# Substitutions in a minibinder against an Lrp/AsnC family regulator

The binder covers a patch of leucine, valine and phenylalanine side chains, bordered by polar groups and exposed backbone. This surface is formed mainly by one helix and nearby loops of the target, an Lrp/AsnC family transcriptional regulator from Burkholderiaceae.

Target sequence: MENTERNFLDATDLKLVQMLLRDGRAPYKSLAAEVGLTAPACAERVRRLKERGVIKGYRAEVDWTRLGKR

The binder has 93 residues and faces the patch with its second and third helices.

Starting design: HHEESEESEEALSRTANDIMRLLNELKAEVEGDPEDVIIVEVLMTIITEAKRQGDVDQAINIIRVIIESFADSGNPKVVKALKKIYRKLKALQ

Structure prediction before any mutation:
């Protein structure tokens, strides 16, 4: 249902954003441990941040030709 | 596709440096409030990454959402700075 979801960032979201901006390849398990969440809960928060465009392309940087060609 | 002039990269760099000076001053002003310090430090990371990537679009998106989240409940000095930073970045688009 609409309007039941929180669109606002909280302190946990801000910390996740900061960590992912610094290291876009950080595994969810490490992120979760740092902010005190389970890995699934952390992954869900990251998914929502991506849906809102808060975090985009951090792991989908378009340079996969270099990643795959070595 | 409006890409990549060297003038655009220089403008981004100058704007990012100006914003970092503003953020350092703000951090000193809010030193006693850990929630405000977190917001300022996250903003510093956002600007550093925008400068490294040469692209302000992600920074603008994040800052818009932060403004939406804290406009009513946040420290007025922090909210005012957020809006100023947002305007500075928008001017680069």
């Amino acid at each position: 249902m609409e309007n039941t979801e929180r669109n606002f960032l909280d302190a946990t979201d801000l910390k996740l954003v900061q960590m992912l901006l610094r290291d876009g390849r950080a595994p969810y398990k490490s992120l979760a441990a740092e902010v005190g969440l389970t890995a699934p809960a952390c992954a869900e928060r990251v998914r929502r941040l991506k849906e809102r465009g808060v975090i985009k392309g951090y792991r989908a940087e378009v340079d996969w030709t270099r990643l795959g060609k070595r | 596709h409006h890409e990549e002039s060297e003038e655009s990269e220089e403008a981004l760099s100058r704007t990012a440096n100006d914003i970092m000076r503003l953020l350092n001053e703000l951090k000193a002003e809010v030193e006693g409030d850990p929630e405000d310090v977190i917001i300022v430090e996250v903003l510093m990371t956002i600007i550093t990454e925008a400068k490294r990537q040469g692209d302000v679009d992600q920074a603008i998106n994040i800052i818009r959402v932060i403004i939406e989240s804290f406009a009513d409940s946040g420290n007025p000095k922090v909210v005012k700075a957020l809006k100023k930073i947002y305007r500075k970045l928008k001017a680069l688009q």

All structures and binding outcomes here come from computation, with no experimental measurement behind them. Each trial modifies the working design, meaning the best so far, and is compared with it.

## Trial 1

The binder substitutions are isoleucine 39 to lysine, aspartate 57 to arginine and glutamate 68 to aspartate. Ile39 grazes target Leu14, Glu68 grazes target Phe8, and Asp57 has no consistent target partner.

In this variant, the predicted interaction with the target is weakened. Lys39 still grazes Leu14, Arg57 finds no partner, and Asp68 loses Phe8. These small contact changes do not clearly explain the result, and the substitutions are dropped.

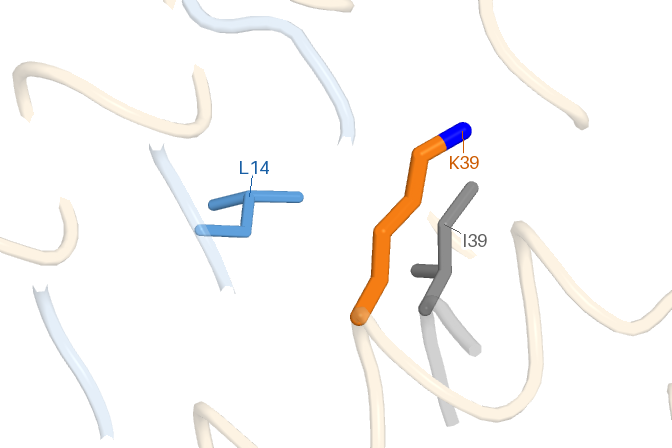
Isoleucine 39 to lysine beside target Leu14, with the old side chain gray, the new one orange and the target residue blue. Here and below, any dashes link polar atoms that lie close in one sampled model; only those that persist from model to model count as bonds in the text.

## Trial 2

The binder substitution is leucine 82 to alanine, in helix 4. Leu82 makes no lasting contact with the target.

Once alanine is in place, the binder is predicted to hold the target far more loosely, and the complex cannot be modelled reliably. Leu82 may support the binder's own fold, which positions the binding helices. Leucine stays.

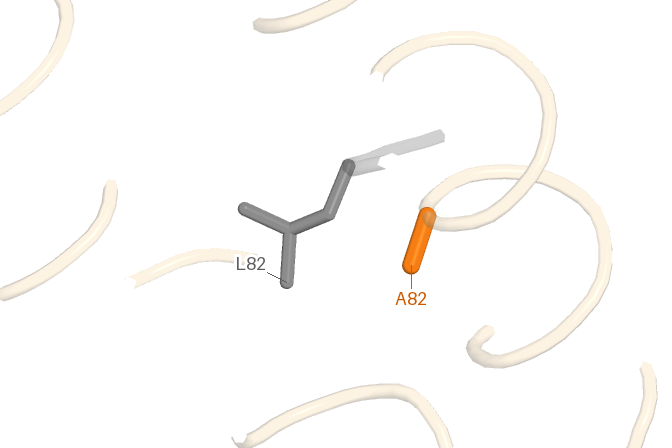
Leucine 82 to alanine, overlaid on the earlier design's pose, with no target residue near enough to draw.

## Trial 3

The binder takes glutamate 41 to tyrosine, valine 65 to isoleucine and glutamate 68 to lysine. Val65 rests on target Leu9 and Val54, while Glu41 and Glu68 skim target Gln18 and Phe8, respectively.

Given these substitutions, binding is expected to diminish. Tyr41 only skims Gln18 and Lys68 settles against Phe8, while Ile65 keeps Leu9 but loses Val54. That lost nonpolar contact may contribute, though it is not tested alone. The working design stands.

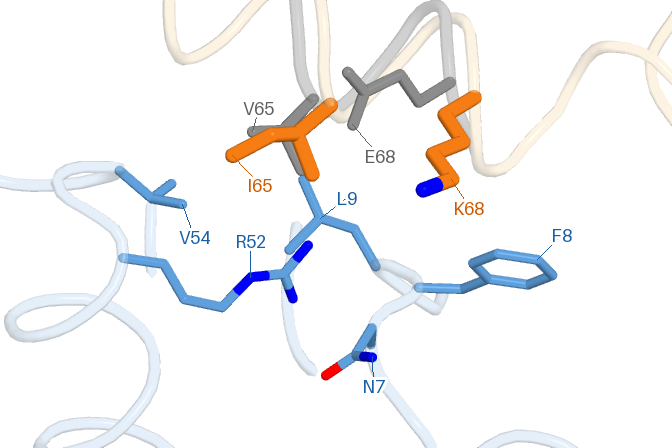
Valine 65 to isoleucine and glutamate 68 to lysine, with target Phe8, Leu9 and Val54.

## Trial 4

In binder helix 3, the substitution is asparagine 61 to histidine. Asn61 hydrogen-bonds to the backbone of target Gly53.

The bottom line on histidine is that predicted binding is essentially unaffected. His61 bonds to the backbone of target Arg52 and lies against Gly53, so one backbone bond seems to stand in for another. Asparagine is retained.

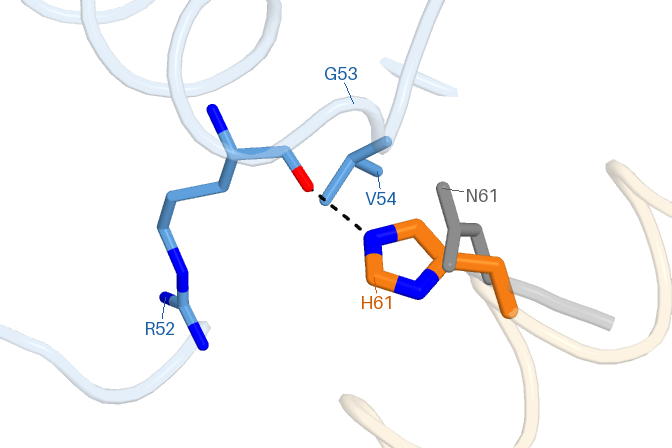
Asparagine 61 to histidine beside target Arg52, Gly53 and Val54.

## Trial 5

The binder substitutions are valine 42 to leucine, glutamate 49 to lysine and glutamate 68 to glycine. Val42 sits against target Leu14 and Gln18, Glu49 meets target Leu21, and Glu68 brushes target Phe8.

This variant is predicted to bind less tightly than the working design. Leu42 also reaches target Val17, and Lys49 and Gly68 keep the old partners, but binder Ile46 loses its packing against Leu21. The larger leucine may shift helix 2, or glycine may loosen helix 3. None is kept.

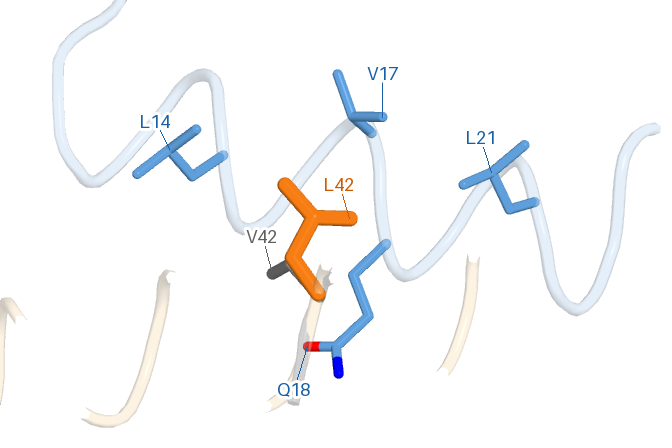
Valine 42 to leucine among target Leu14, Val17, Gln18 and Leu21.

## Trial 6

In binder helix 2, the substitution is threonine 45 to proline. Thr45 hydrogen-bonds to target Gln18 and lies against target Gln18, Leu21 and Arg22.

In the proline variant, the modelled interaction is greatly weakened. Pro45 retains only Leu21. Proline lacks both the hydroxyl and the backbone amide hydrogen, so it probably distorts the helix as well as removing a polar contact. Threonine stays.

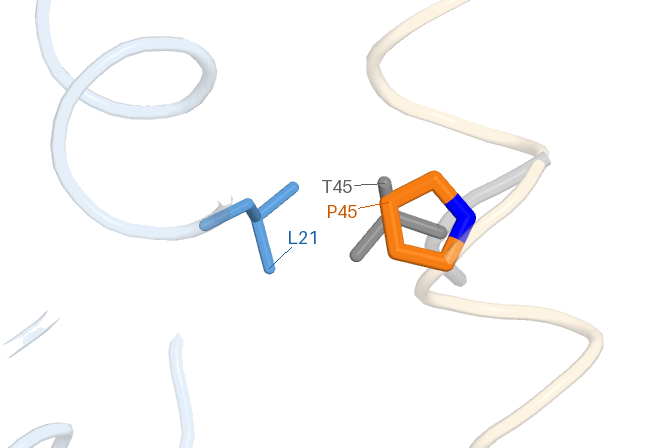
Threonine 45 to proline near target Leu21, with the old binder overlaid on the new pose.

## Trial 7

The binder takes valine 42 to alanine, asparagine 61 to aspartate and serine 69 to glutamine. Val42 contacts target Leu14 and Gln18, and Asn61 bonds to the target backbone at Gly53. Ser69 nestles against target Phe8 and Leu9, hydrogen-bonding to the latter's backbone.

Once these are made, the binder is expected to bind much more loosely, and its placement becomes uncertain. Alanine offers less packing surface, aspartate cannot donate to a backbone carbonyl, and glutamine may be too long for the serine's site. Any of these could matter, and all are dropped.

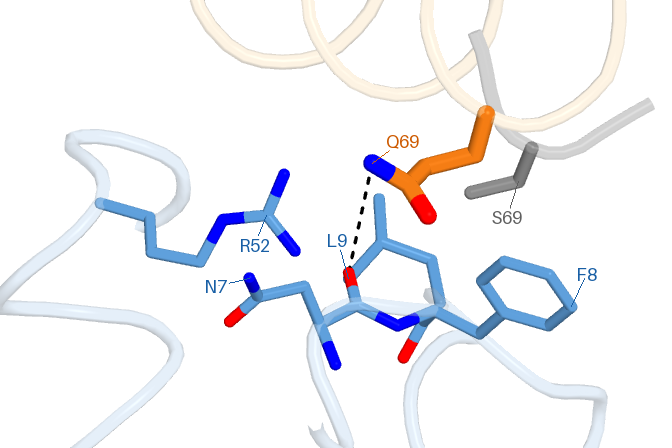
Serine 69 to glutamine with target Asn7, Phe8, Leu9 and Arg52.

## Trial 8

The binder substitutions are glutamate 41 to valine, isoleucine 66 to alanine and serine 69 to leucine. Glu41 grazes target Gln18, Ile66 covers target Leu14, and Ser69 engages the target loop at Phe8 and Leu9.

Given this set, expected binding is sharply diminished, and no dependable bound arrangement emerges. Alanine may leave a gap over Leu14, and leucine's side chain cannot supply the serine's hydrogen bond. The working design is unchanged.

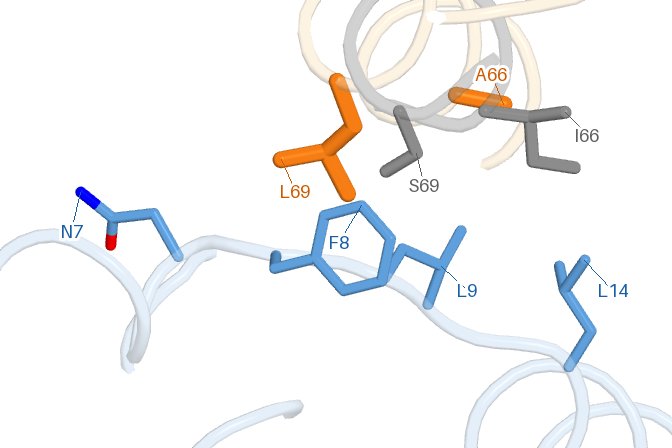
Serine 69 to leucine and isoleucine 66 to alanine, with target Asn7, Phe8, Leu9 and Leu14.

## Trial 9

Binder helix 3 takes glutamine 58 to glutamate, isoleucine 62 to leucine and phenylalanine 70 to methionine. Gln58 meets target Lys56, Ile62 sits among target Val17, Leu21 and Val54, and Phe70 rests on target Leu14.

The bottom line here is poorer predicted binding. Leu62 keeps the same partners, but Glu58 only brushes target Leu21, Ile55 and Lys56, and Met70 loses Leu14. Reduced packing at 58 or 70 is a plausible cause. The set is discarded.

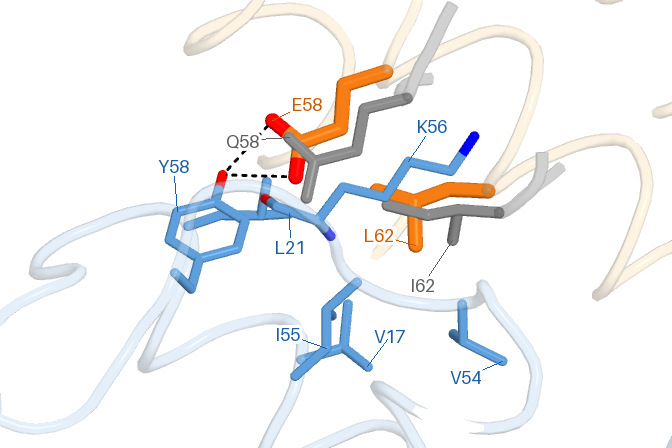
Isoleucine 62 to leucine and glutamine 58 to glutamate, with target Val17, Leu21, Val54 and Lys56.

## Trial 10

In binder helix 2, the substitution is valine 42 to threonine. Val42 lies against target Leu14 and Gln18.

The threonine variant should, by prediction, bind more tightly than the working design. Thr42 keeps both partners and hydrogen-bonds to Gln18, while binder Thr45 gives up its bond to Gln18 and now bonds to target Arg22. Threonine has nearly valine's shape, so it probably adds a polar interaction without disturbing the fit. Thr42 is carried forward.

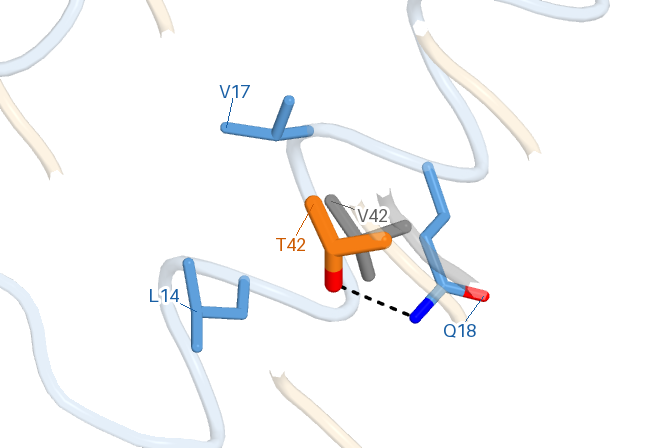
Valine 42 to threonine beside target Leu14, Val17 and Gln18.

## Trial 11

The binder takes threonine 45 to tyrosine, glutamine 58 to glutamate and valine 65 to tyrosine. Thr45 touches target Gln18 and Leu21 and bonds to target Arg22. Gln58 meets target Lys56, and Val65 meets target Leu9 and Val54.

In this variant, the computed interaction is weakened. Glu58 keeps Lys56, Tyr65 adds target Asn7 and Arg52, bonding to the latter's backbone, and the backbone of binder Ile38 bonds to Gln18. However, Tyr45 loses Leu21 and the Arg22 bond, and binder Thr42 leaves target Leu14. The bulky rings may displace helix 2. None is retained.

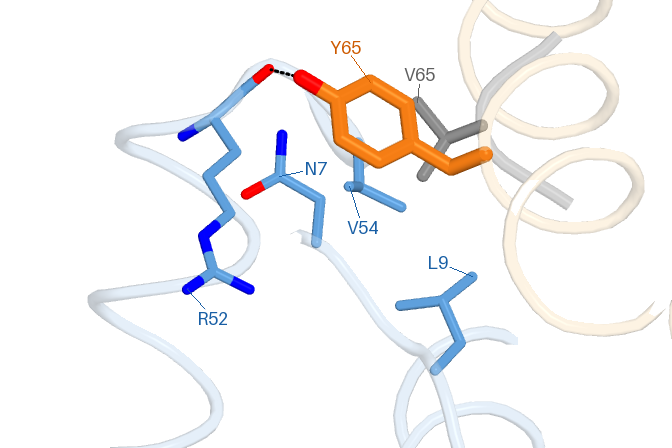
Valine 65 to tyrosine among target Asn7, Leu9, Arg52 and Val54.

## Trial 12

The binder substitution is threonine 42 to arginine. Thr42 fits against target Leu14 and Gln18 and hydrogen-bonds to the latter.

Once arginine is introduced, the binder is predicted to bind far more loosely, with no trustworthy placement on the target. A long, charged side chain probably cannot fit this close, partly nonpolar site. Threonine stays.

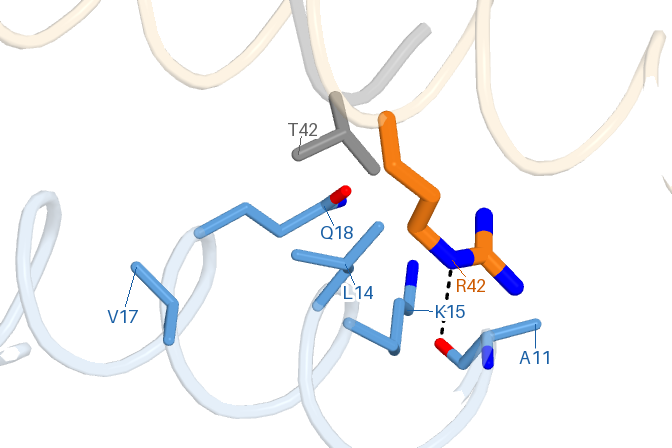
Threonine 42 to arginine with target Ala11, Leu14, Lys15, Val17 and Gln18.

## Trial 13

In binder helix 2, the substitution is isoleucine 46 to tyrosine. In the working design, Ile46 only lightly contacts target Leu21.

Given tyrosine, binding is expected to be greatly diminished. Tyr46 lies against target Val17 and Leu21 and bonds to the target backbone at Val54, while binder Asn61 gains a bond to it at Arg52. Yet binder Thr42 and Thr45 lose their packing against target Leu14 and Gln18, respectively. The ring appears to gain its contacts by unseating its neighbors. Isoleucine stays.

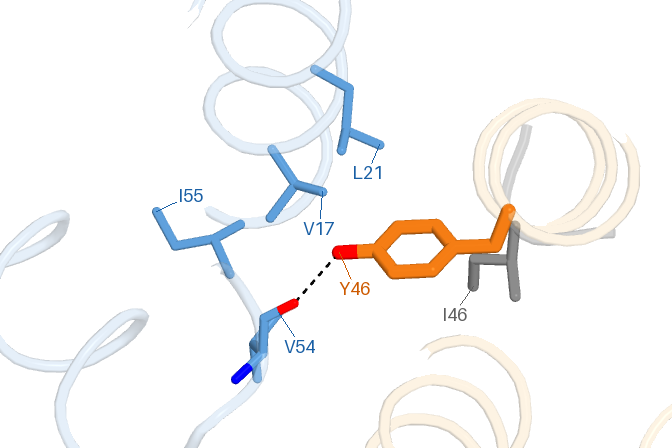
Isoleucine 46 to tyrosine near target Val17, Leu21, Val54 and Ile55, with the old binder overlaid on the new pose.

## Trial 14

The binder substitutions are glutamate 41 to lysine, threonine 42 to valine and glutamate 68 to isoleucine. Thr42 contacts target Leu14 and bonds to target Gln18, which Glu41 skims. Glu68 brushes target Phe8.

The net prediction for this set is poorer binding. Lys41 still skims Gln18, and Ile68 settles against Phe8. Val42 keeps the packing, but the Gln18 bond returns to binder Thr45. Reversing trial 10 likely contributes, and the working design stands.

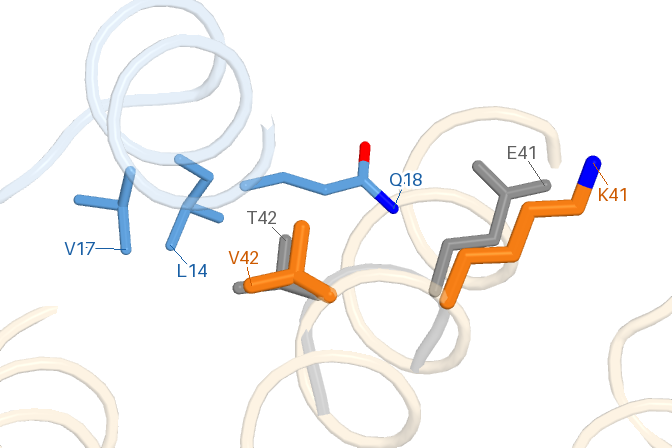
Threonine 42 to valine and glutamate 41 to lysine, with target Leu14, Val17 and Gln18.

## Trial 15

In binder helix 3, the substitution is glutamine 58 to tyrosine. Gln58 leans on target Lys56.

The tyrosine variant is expected to bind less tightly than the working design. Tyr58 keeps Lys56, reaches target Leu21 and hydrogen-bonds to the target backbone at Val54 and Lys56. These added contacts do not explain the decline. Glutamine stays.

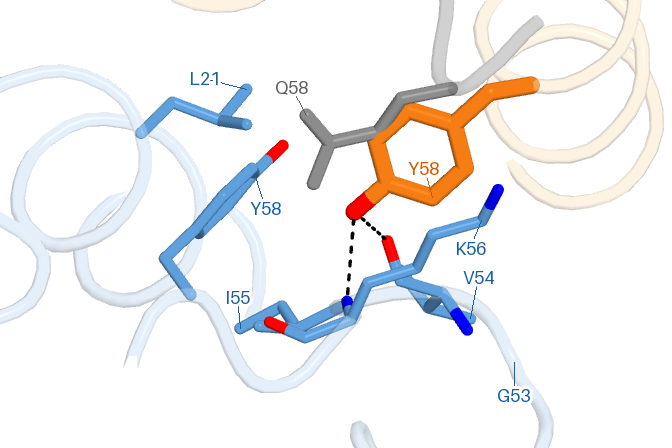
Glutamine 58 to tyrosine near target Leu21, Val54 and Lys56.

## Trial 16

The binder takes isoleucine 38 to valine, isoleucine 62 to leucine and valine 65 to histidine. Ile38 touches target Leu14, Ile62 sits among target Val17, Leu21 and Val54, and Val65 meets target Leu9 and Val54.

In this variant, the predicted interaction is strengthened. Val38 and Leu62 keep the same partners, His65 retains only Val54, and binder Asn61 gains a hydrogen bond to the Val54 backbone. Helix 3 may sit more favorably against the target loop, but no single substitution can be credited. All three are carried forward.

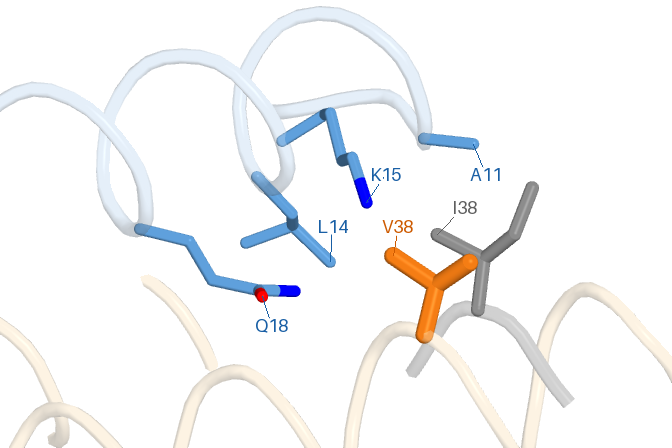
Isoleucine 38 to valine with target Ala11, Leu14, Lys15 and Gln18.

## Trial 17

The binder substitution is asparagine 61 to histidine. Asn61 now hydrogen-bonds to the target backbone at Gly53 and Val54.

Once histidine is in place, the binder is modelled as binding more loosely. His61 keeps the Gly53 bond but merely rests against Val54. The same substitution is neutral in trial 4, plausibly because asparagine has no Val54 bond to lose there. Asparagine stays.

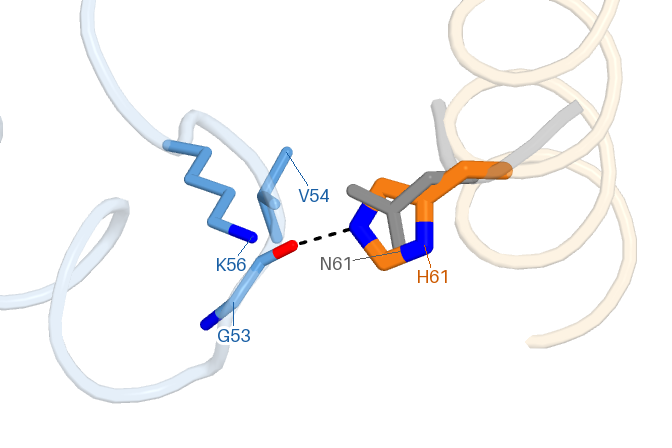
Asparagine 61 to histidine beside target Gly53, Val54 and Lys56.

## Trial 18

Binder helix 3 takes histidine 65 to alanine, isoleucine 66 to alanine and glutamate 68 to lysine. His65 contacts target Val54, Ile66 covers target Leu14, and Glu68 grazes target Phe8.

Given these substitutions, expected binding falls steeply, and the bound position is unresolved. The alanines probably strip away too much packing surface. Trial 8 also includes Ala66 and fares similarly, though neither trial isolates it. The set is dropped.

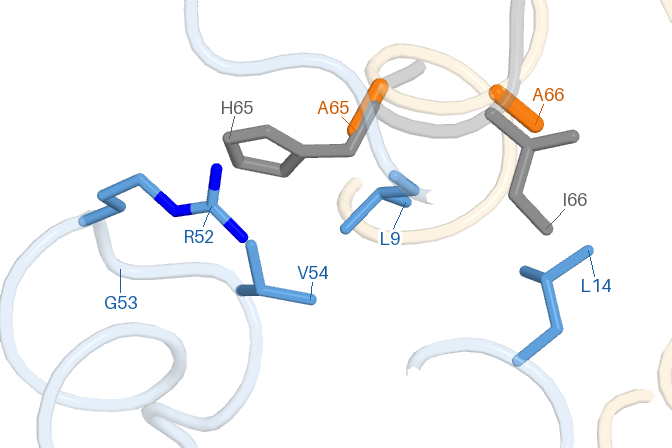
Histidine 65 to alanine and isoleucine 66 to alanine, overlaid on the earlier design's pose, with target Leu9, Leu14 and Val54.

## The resulting design

The best design overall comes from trial 16. It differs from the start by Val38, Thr42, Leu62 and His65, has a confidently modelled interface, and is predicted to bind far better than the starting design.

Final design: HHEESEESEEALSRTANDIMRLLNELKAEVEGDPEDVVIVETLMTIITEAKRQGDVDQAINLIRHIIESFADSGNPKVVKALKKIYRKLKALQ

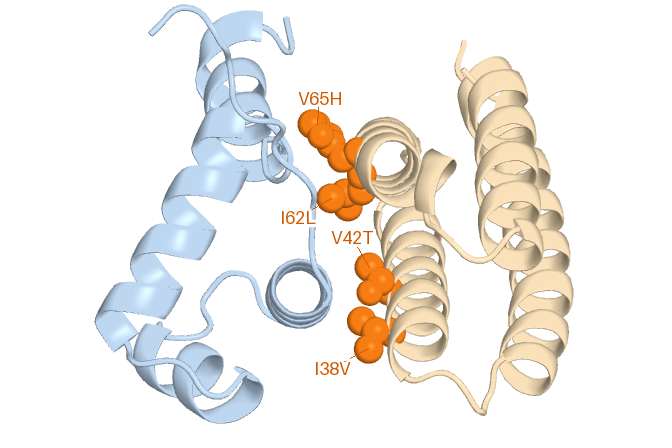
The final complex, with the target pale blue, the binder pale orange and the side chains that differ from the start as orange spheres.

## What this target wants from a binder

The predictions favor nonpolar cover over the target's hydrophobic patch. Binder Val38, Ile39, Ile66 and Phe70 gather around target Leu14, while binder Leu62 meets target Val17, Leu21 and Val54. Binder Ile46 and Glu49 also lie against Leu21, and binder His65 against Val54.

They also favor compact hydrogen-bonding side chains at the patch's borders. Binder Thr42 pairs with target Gln18, the only gain traced to a single substitution, and binder Thr45 pairs with target Arg22. Binder Asn61 bonds to the target backbone at Gly53 and Val54, and binder Ser69 does so at Leu9.

On the binder, the predictions disfavor arginine at 42, proline at 45, tyrosine at 46 or 58, and alanine at 82, even though that position lies outside the interface. Shrinking Ile66, enlarging Ser69 and replacing Phe70 also look unfavorable, but are tested only in combination. Extra contacts from a bulky residue do not by themselves improve predicted binding, and the favored designs keep both helices seated on the patch.